Q: What is the target, and where does the binder sit?

A: It is acyl carrier protein from Pseudomonas, which carries growing acyl chains between enzymes. The site is a mostly helical surface with valines and a methionine among acidic residues. The structures and outcomes discussed here are plausible predictions from a model, and none has been measured.

Q: The target sequence is: MSDFLTDESGLEHQVKKVLSDYFSVSWTTIEIHSRLVEDLYVDSVGVVEIVMALNEAFGIDLPEEGVEQWKTVGDICELVNATARSLDRIH

The starting minibinder, 89 residues long, is: SEESEKYFNPEQKKIAKEIRASQEPVFAEIDRILAEGKTEANKKETDRIFLKGMRATANAIMAKYGPKADIVIFLVAVSLAEELRRKQQ

Structure prediction before any mutation:
């Protein structure tokens, strides 16, 4: 059983951990509804940096179309989950 | 991604060319480091060098072209990040 990719609570925690390490902040500052631009001040390079970190942490390849639509931490979690499920079905 | 760049209008293509030109010396340094070995330490160092260079380029491009450049910066940066990953493998 994949502990990271089949448990929404566990996935959310792992995503928040990656983001907290990236932002050098407490993970309790990062909430599912936190807005990347308005609340976390992420710019385009910051998005690329986050994508690189998530791809490494989860062993996935996030699609740029989905990344372009990110507004909140919840959107990140959804895309990571969807990408991981898609990879499992192919492999 | 490089595929997304095919759909750029002429101004976006100009911006993309400037971004890629700005990144040439950064990737030359990345190549030198990776030639010493593709260790985990060197992969992390080249990630850091890439992101530092990309941020400097992004700031300069945004100052020059304004917000319309943001999508170009993002798509070119994604493409360059993919190229970096290929070099690290």
């Amino acid at each position: 059983m994949s502990d990271f990719l089949t448990d929404e609570s566990g996935l959310e925690h792992q995503v928040k951990k990656v983001l907290s390490d990236y932002f050098s902040v407490s993970w309790t500052t990062i909430e599912i509804h936190s807005r990347l631009v308005e609340d976390l001040y992420v710019d385009s390079v910051g998005v690329v940096e986050i994508v690189m970190a998530l791809n490494e942490a989860f062993g996935i390849d996030l699609p740029e179309e989905g990344v372009e639509q990110w507004k909140t931490v919840g959107d990140i979690c959804e895309l990571v989950n969807a990408t991981a499920r898609s990879l499992d079905r192919i492999h | 991604s490089e595929e997304s760049e095919k759909y750029f209008n002429p101004e976006q293509k100009k911006i993309a060319k400037e971004i890629r030109a700005s990144q040439e010396p950064v990737f030359a340094e990345i190549d030198r480091i990776l030639a010493e070995g593709k260790t985990e330490a060197n992969k992390k160092e080249t990630d850091r060098i890439f992101l530092k260079g990309m941020r400097a380029t992004a700031n300069a491009i945004m100052a020059k072209y304004g917000p319309k450049a943001d999508i170009v910066i993002f798509l070119v940066a994604v493409s360059l990040a993919e190229e970096l990953r290929r070099k690290q493998q």

Each candidate mutates the working design, the best binder so far, and is compared with it. What happens with lysine in place of Arg85, on helix 4?

A: Predicted binding is about the same, so the starting design stays. Arginine forms a salt bridge with target Asp61, while lysine finds no steady partner here, suggesting that this bridge contributes little.

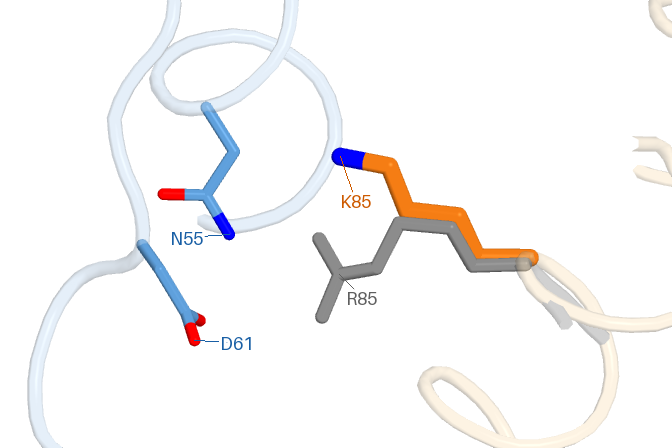
Lysine (orange) in place of binder Arg85 (gray), with target Asn55 and Asp61 in blue. Here and below, any dashes link polar atoms that lie close in one sampled model; only those that persist from model to model count as bonds in the text.

Q: What about lysine in place of Asp47 and glutamine in place of Arg55, both on helix 3?

A: The pair is predicted to boost binding and enters the working design. Position 47 still rests against target Met52, but a like-charge encounter with target Glu56 becomes a salt bridge. Position 55 stays against target Val45, trading bridges to Asp43 and Glu49 for a hydrogen bond to Asp43. Binder Arg85 also gains a hydrogen bond to the target's Ile60 backbone. Relief of repulsion is a plausible cause, though neither mutation is tested alone.

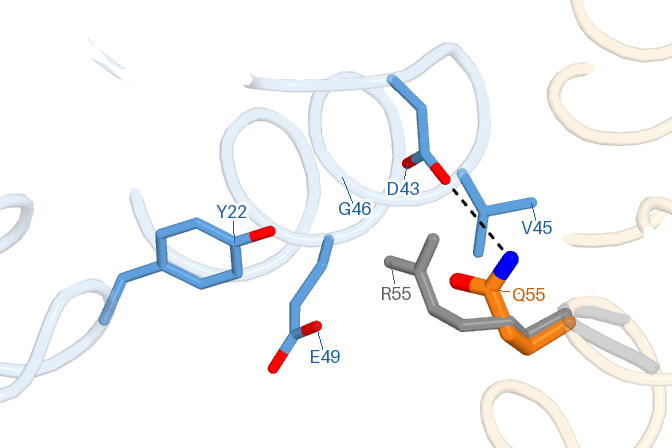
Glutamine in place of binder Arg55, with target Asp43, Val45 and Glu49.

Q: And glutamate in place of Ala56, lysine in place of Leu75 and lysine in place of Arg85?

A: This candidate comes out ahead in the prediction, and all three mutations carry forward. On helix 4, Leu75 lies against target Glu64 and Glu68, whereas lysine forms salt bridges with both. Binder Phe74 also reaches Glu64. Position 56 has no steady target contact either way, and position 85 lets go of target Ile60 and Asp61. The charge pairing may help, but cannot be credited separately.

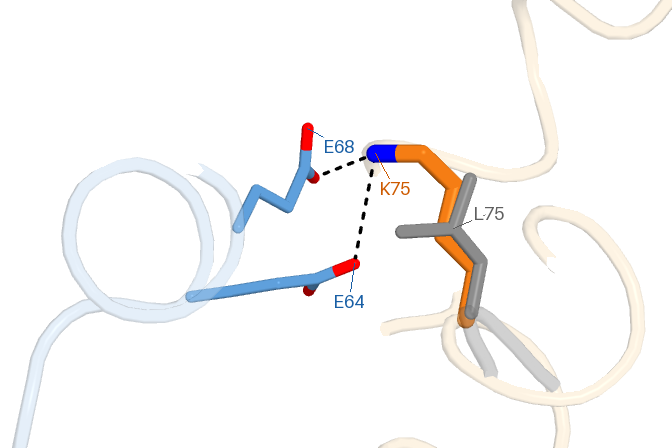
Lysine in place of binder Leu75, with target Glu64 and Glu68.

Q: How does phenylalanine in place of Val78 fare, on helix 4?

A: Predicted binding is stronger, and this becomes the working design. Valine contacts only target Glu64, while the ring also reaches target Val51 and Val67. The gain belongs to this one mutation, probably because the larger side chain covers more nonpolar surface.

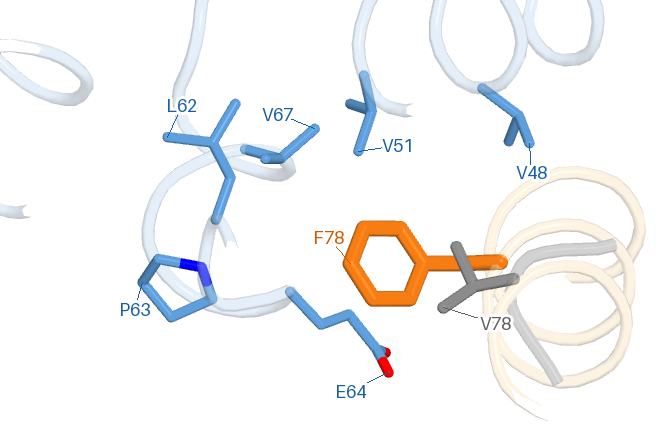
Phenylalanine in place of binder Val78, with target Val51, Glu64 and Val67.

Q: What of arginine in place of Gln55 with asparagine in place of Phe74?

A: It is a large predicted loss, and neither is kept. Phe74 spreads across target Val47, Val48, Glu64, Val67 and Glu68; the small, polar asparagine only grazes Ser44, Val47 and Val48. Binder Ser4 and Ile71 lose contacts too. Arg55 regains its original salt bridges, so the missing ring is the likelier cause.

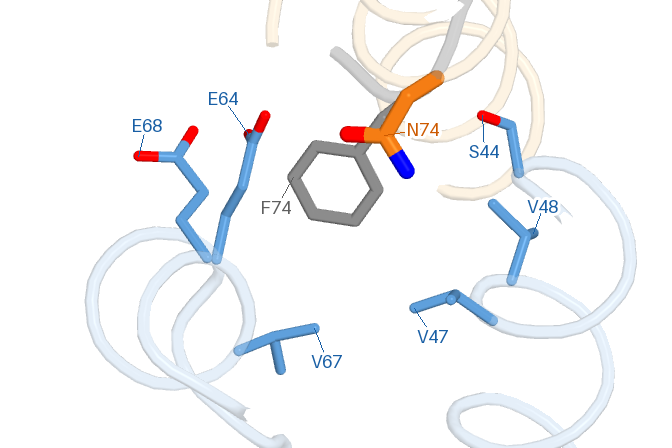
Asparagine in place of binder Phe74, with target Ser44, Val47, Val48 and Val67.

Q: And arginine in place of both Lys47 and Gln55?

A: The prediction is level, so the working design stands. Arg47 preserves the contacts with target Met52 and Glu56, and Arg55 turns the hydrogen bond to target Asp43 into a salt bridge. Elsewhere, binder Glu40 approaches the like-charged Glu56, and binder Asp70 and Ile71 lose some contact.

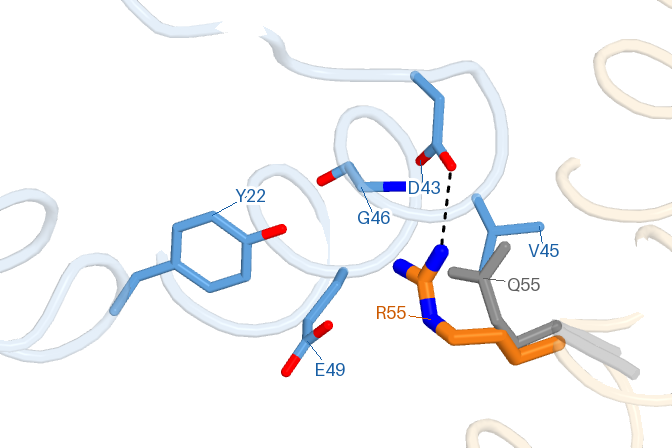
Arginine in place of binder Gln55, with target Asp43, Val45 and Glu49.

Q: What about methionine in place of Ala58, on helix 3, and serine in place of Asp70, on helix 4?

A: Predicted binding hardly moves, and the pair is set aside. Methionine lies against target Asp43 and Val45, where alanine only brushes Val45. Serine keeps the backbone hydrogen bond to target Ser44 but loses the side-chain one. Binder Ile73 settles against Ser44, while binder Gln55 leaves Val45. These changes may offset one another.

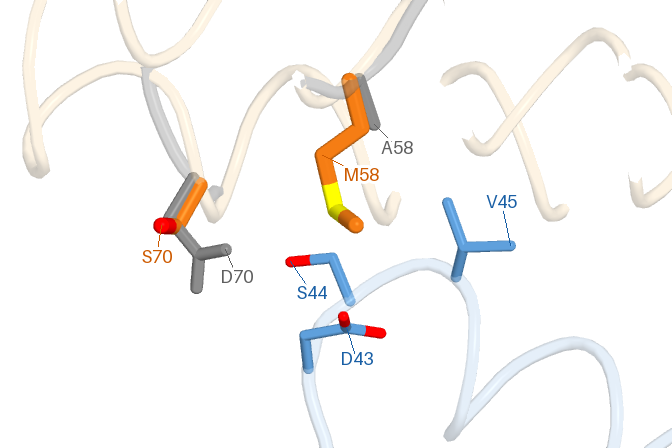
Methionine in place of binder Ala58 and serine in place of Asp70, with target Asp43, Ser44 and Val45.

Q: What does arginine in place of Leu84 do, on helix 4?

A: It makes no real difference to the prediction and is not adopted. Either side chain only skims target Met52, so the position appears peripheral.

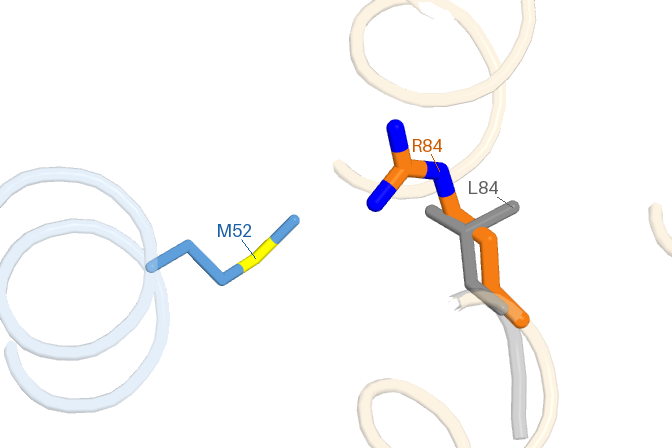
Arginine in place of binder Leu84, with target Met52.

Q: And glutamate in place of Gln12 with threonine in place of Lys47?

A: By the model, this is about as likely to bind as the working design, which stays. Position 12, on helix 2, has no steady target contact in either form. Threonine still touches target Met52 but gives up the bridge to Glu56. Perhaps avoiding a negative charge at 47 matters more than supplying a positive one.

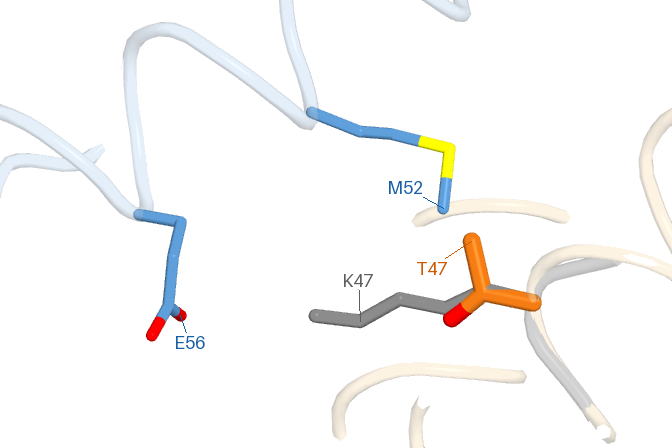
Threonine in place of binder Lys47, with target Met52 and Glu56.

Q: What about arginine in place of Gln55 and leucine in place of Lys75?

A: The candidate comes out even in the prediction and is not kept. Leucine loses both salt bridges and merely rests on target Glu64, which binder Phe74 no longer contacts. Arg55 bridges to target Asp43. Either that compensates, or the Lys75 bridges are worth less than they appear.

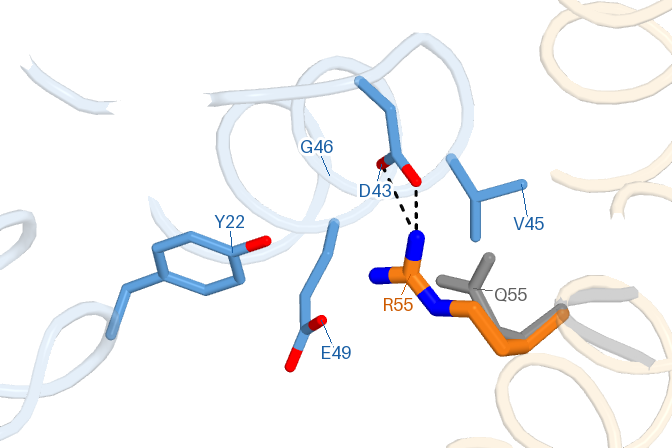
Arginine in place of binder Gln55, with target Asp43, Val45 and Glu49.

Q: How about alanine in place of Glu36 with arginine in place of Gln55?

A: Predicted binding is again similar, and nothing carries forward. Position 36, on helix 2, makes no steady target contact before or after. Arg55 bridges to target Asp43 and Glu49 and hydrogen-bonds to target Tyr22. These extra contacts bring no evident benefit, possibly because charged groups must shed water to pair.

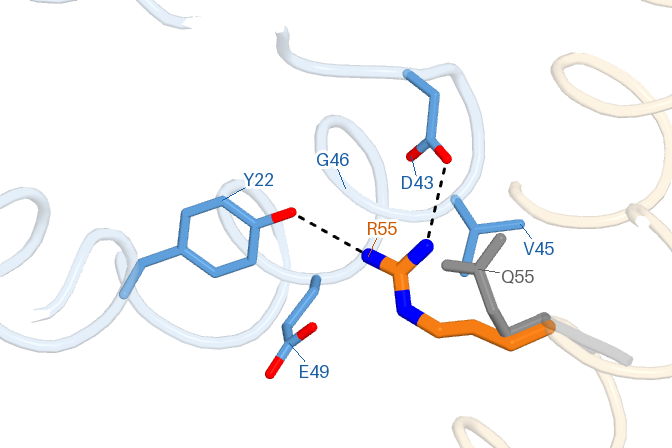
Arginine in place of binder Gln55, with target Tyr22, Asp43 and Glu49.

Q: What follows from phenylalanine in place of Met54, isoleucine in place of Phe78 and aspartate in place of Leu84?

A: Together they are predicted to diminish binding sharply, and are dropped. Position 54, on helix 3, still contacts target Val45, and position 84 still grazes target Met52. Isoleucine touches target Val48 instead of Val51, Glu64 and Val67. Losing the ring's reach is a likely cause, although adding an acid near an acidic target could contribute.

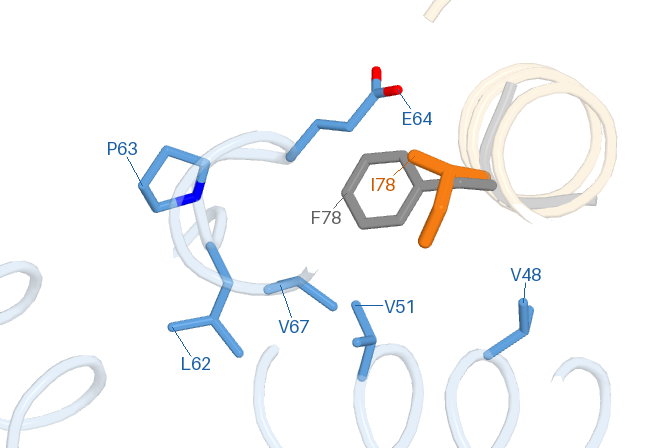
Isoleucine in place of binder Phe78, with target Val48, Val51, Glu64 and Val67.

Q: And histidine in place of Ile71, on helix 4?

A: The prediction is essentially unchanged, so isoleucine stays. Its packing against target Glu68 gives way to a hydrogen bond with the same residue, and either contact seems to serve.

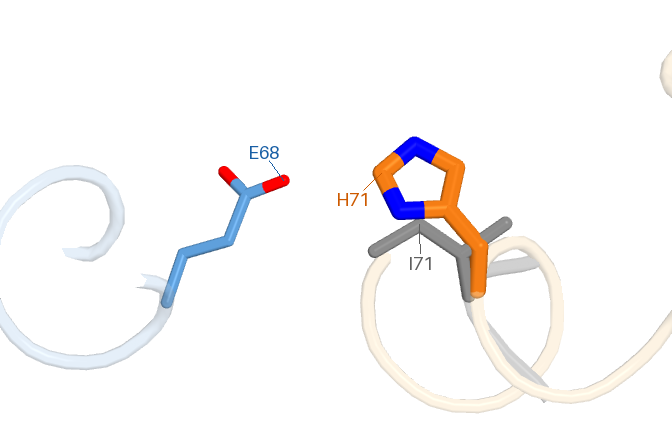
Histidine in place of binder Ile71, with target Glu68.

Q: What about arginine in place of Lys85?

A: There is no clear predicted gain or loss, and lysine remains. In the current working design, lysine does bridge to target Asp61. Arginine keeps that bridge, leans on target Asn55 and hydrogen-bonds to the target's Ile60 backbone. As with the opposite swap, added contacts here seem to count for little.

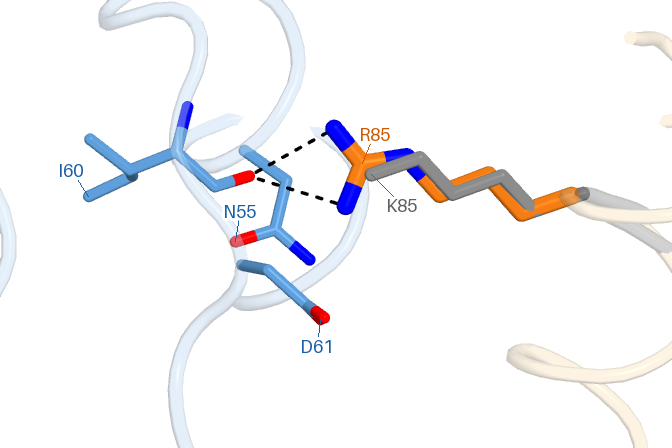
Arginine in place of binder Lys85, with target Asn55, Ile60 and Asp61.

Q: How do arginine in place of Leu51, tyrosine in place of Ile71 and arginine in place of Phe78 fare?

A: This candidate is far less likely to bind, by the model, and is discarded. On helix 3, Arg51 leaves target Met52, touching Tyr22 and bridging to Glu49. Tyr71 scarcely reaches target Glu68. Arg78 keeps target Glu64 and hydrogen-bonds to the Leu62 backbone, but abandons Val51 and Val67. Binder Ser4 and Lys47 also lose contacts. The new polar interactions apparently cannot replace the nonpolar packing, though no single mutation can be blamed.

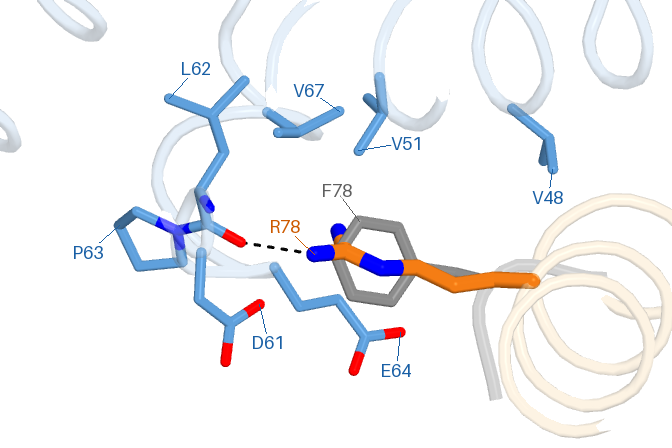
Arginine in place of binder Phe78, with target Val51, Leu62, Glu64 and Val67.

Q: And glutamate in place of Asp70 with glutamine in place of Phe78?

A: Predicted binding is much weaker, so the working design holds. Glu70 keeps the hydrogen bonds to target Ser44 and also bonds to its backbone. Gln78 contacts only target Val48, and binder Ile71 slips off target Glu68. The mutations are not separated, but every candidate that removes Phe78 loses its contacts with target Val51 and Val67 and falls far behind.

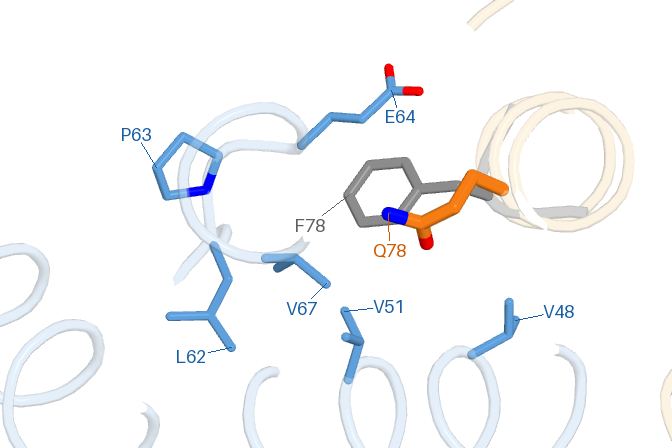
Glutamine in place of binder Phe78, with target Val48, Val51 and Val67.

Q: What about tyrosine in place of Lys47 and arginine in place of Ile73?

A: The pair comes out far behind in the prediction and is not kept. Tyrosine retains target Met52 without the Glu56 bridge, but so does threonine, with no such penalty. On helix 4, Ile73 lightly touches target Ser44 and Val45, while arginine brushes only Ser44, and binder Asp70 loses its hydrogen bonds to that serine. Disruption there, or tyrosine's bulk, may be responsible; the contacts do not settle it.

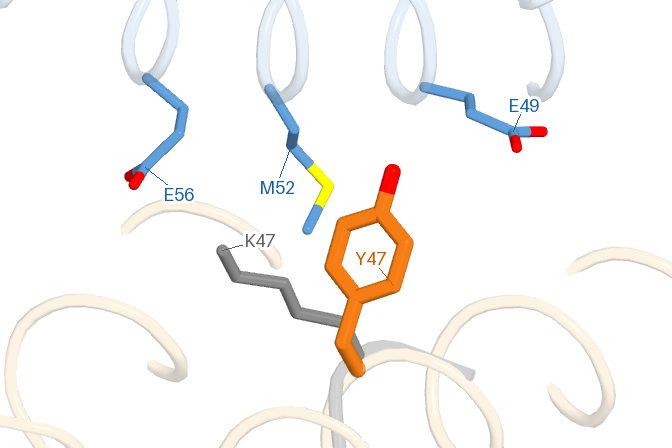
Tyrosine in place of binder Lys47, with target Glu49, Met52 and Glu56.

Q: Which design is best overall?

A: It is the one with lysine in place of Asp47, Leu75 and Arg85, glutamine in place of Arg55, glutamate in place of Ala56 and phenylalanine in place of Val78. Its predicted binding is far stronger than the starting design's, and its interface is modelled with confidence.

Its sequence is: SEESEKYFNPEQKKIAKEIRASQEPVFAEIDRILAEGKTEANKKETKRIFLKGMQETANAIMAKYGPKADIVIFKVAFSLAEELKRKQQ

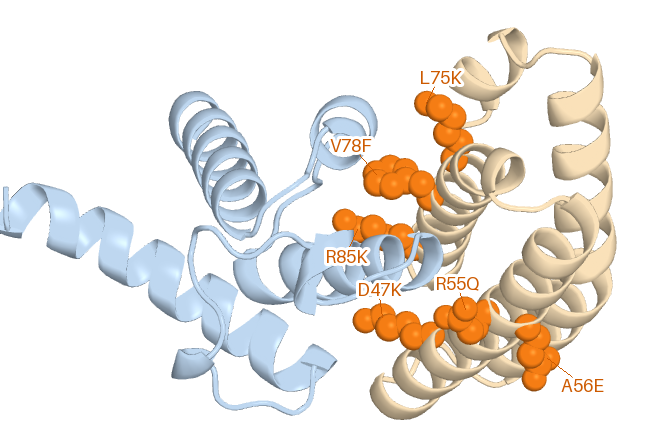
The final complex, with the target pale blue, the binder pale orange and side chains that differ from the start as orange spheres.

Q: So what does this target want from a binder?

A: The predictions favor aromatic rings at binder positions 74 and 78, covering target Val47, Val48, Val51 and Val67, with the cleanest evidence at 78. Alongside them, binder Phe50, Leu51 and Met54 give target Met52 and Val45 nonpolar partners.

Around that core, the favored design meets the target's acids with positive or neutral polar groups: binder Lys47 faces Glu56, Gln55 faces Asp43, and Lys75 faces Glu64 and Glu68. No individual salt bridge appears essential, and binder positions 55, 71 and 85 accept alternatives. A hydrogen bond from binder position 70 to target Ser44 may be worth preserving.

The predictions argue against an acid at 47, against small polar replacements for Phe74, and against smaller or charged replacements for Phe78, although these warnings rest largely on combined mutations. Extra polar contacts are not expected to make up for leaving the target's valines uncovered.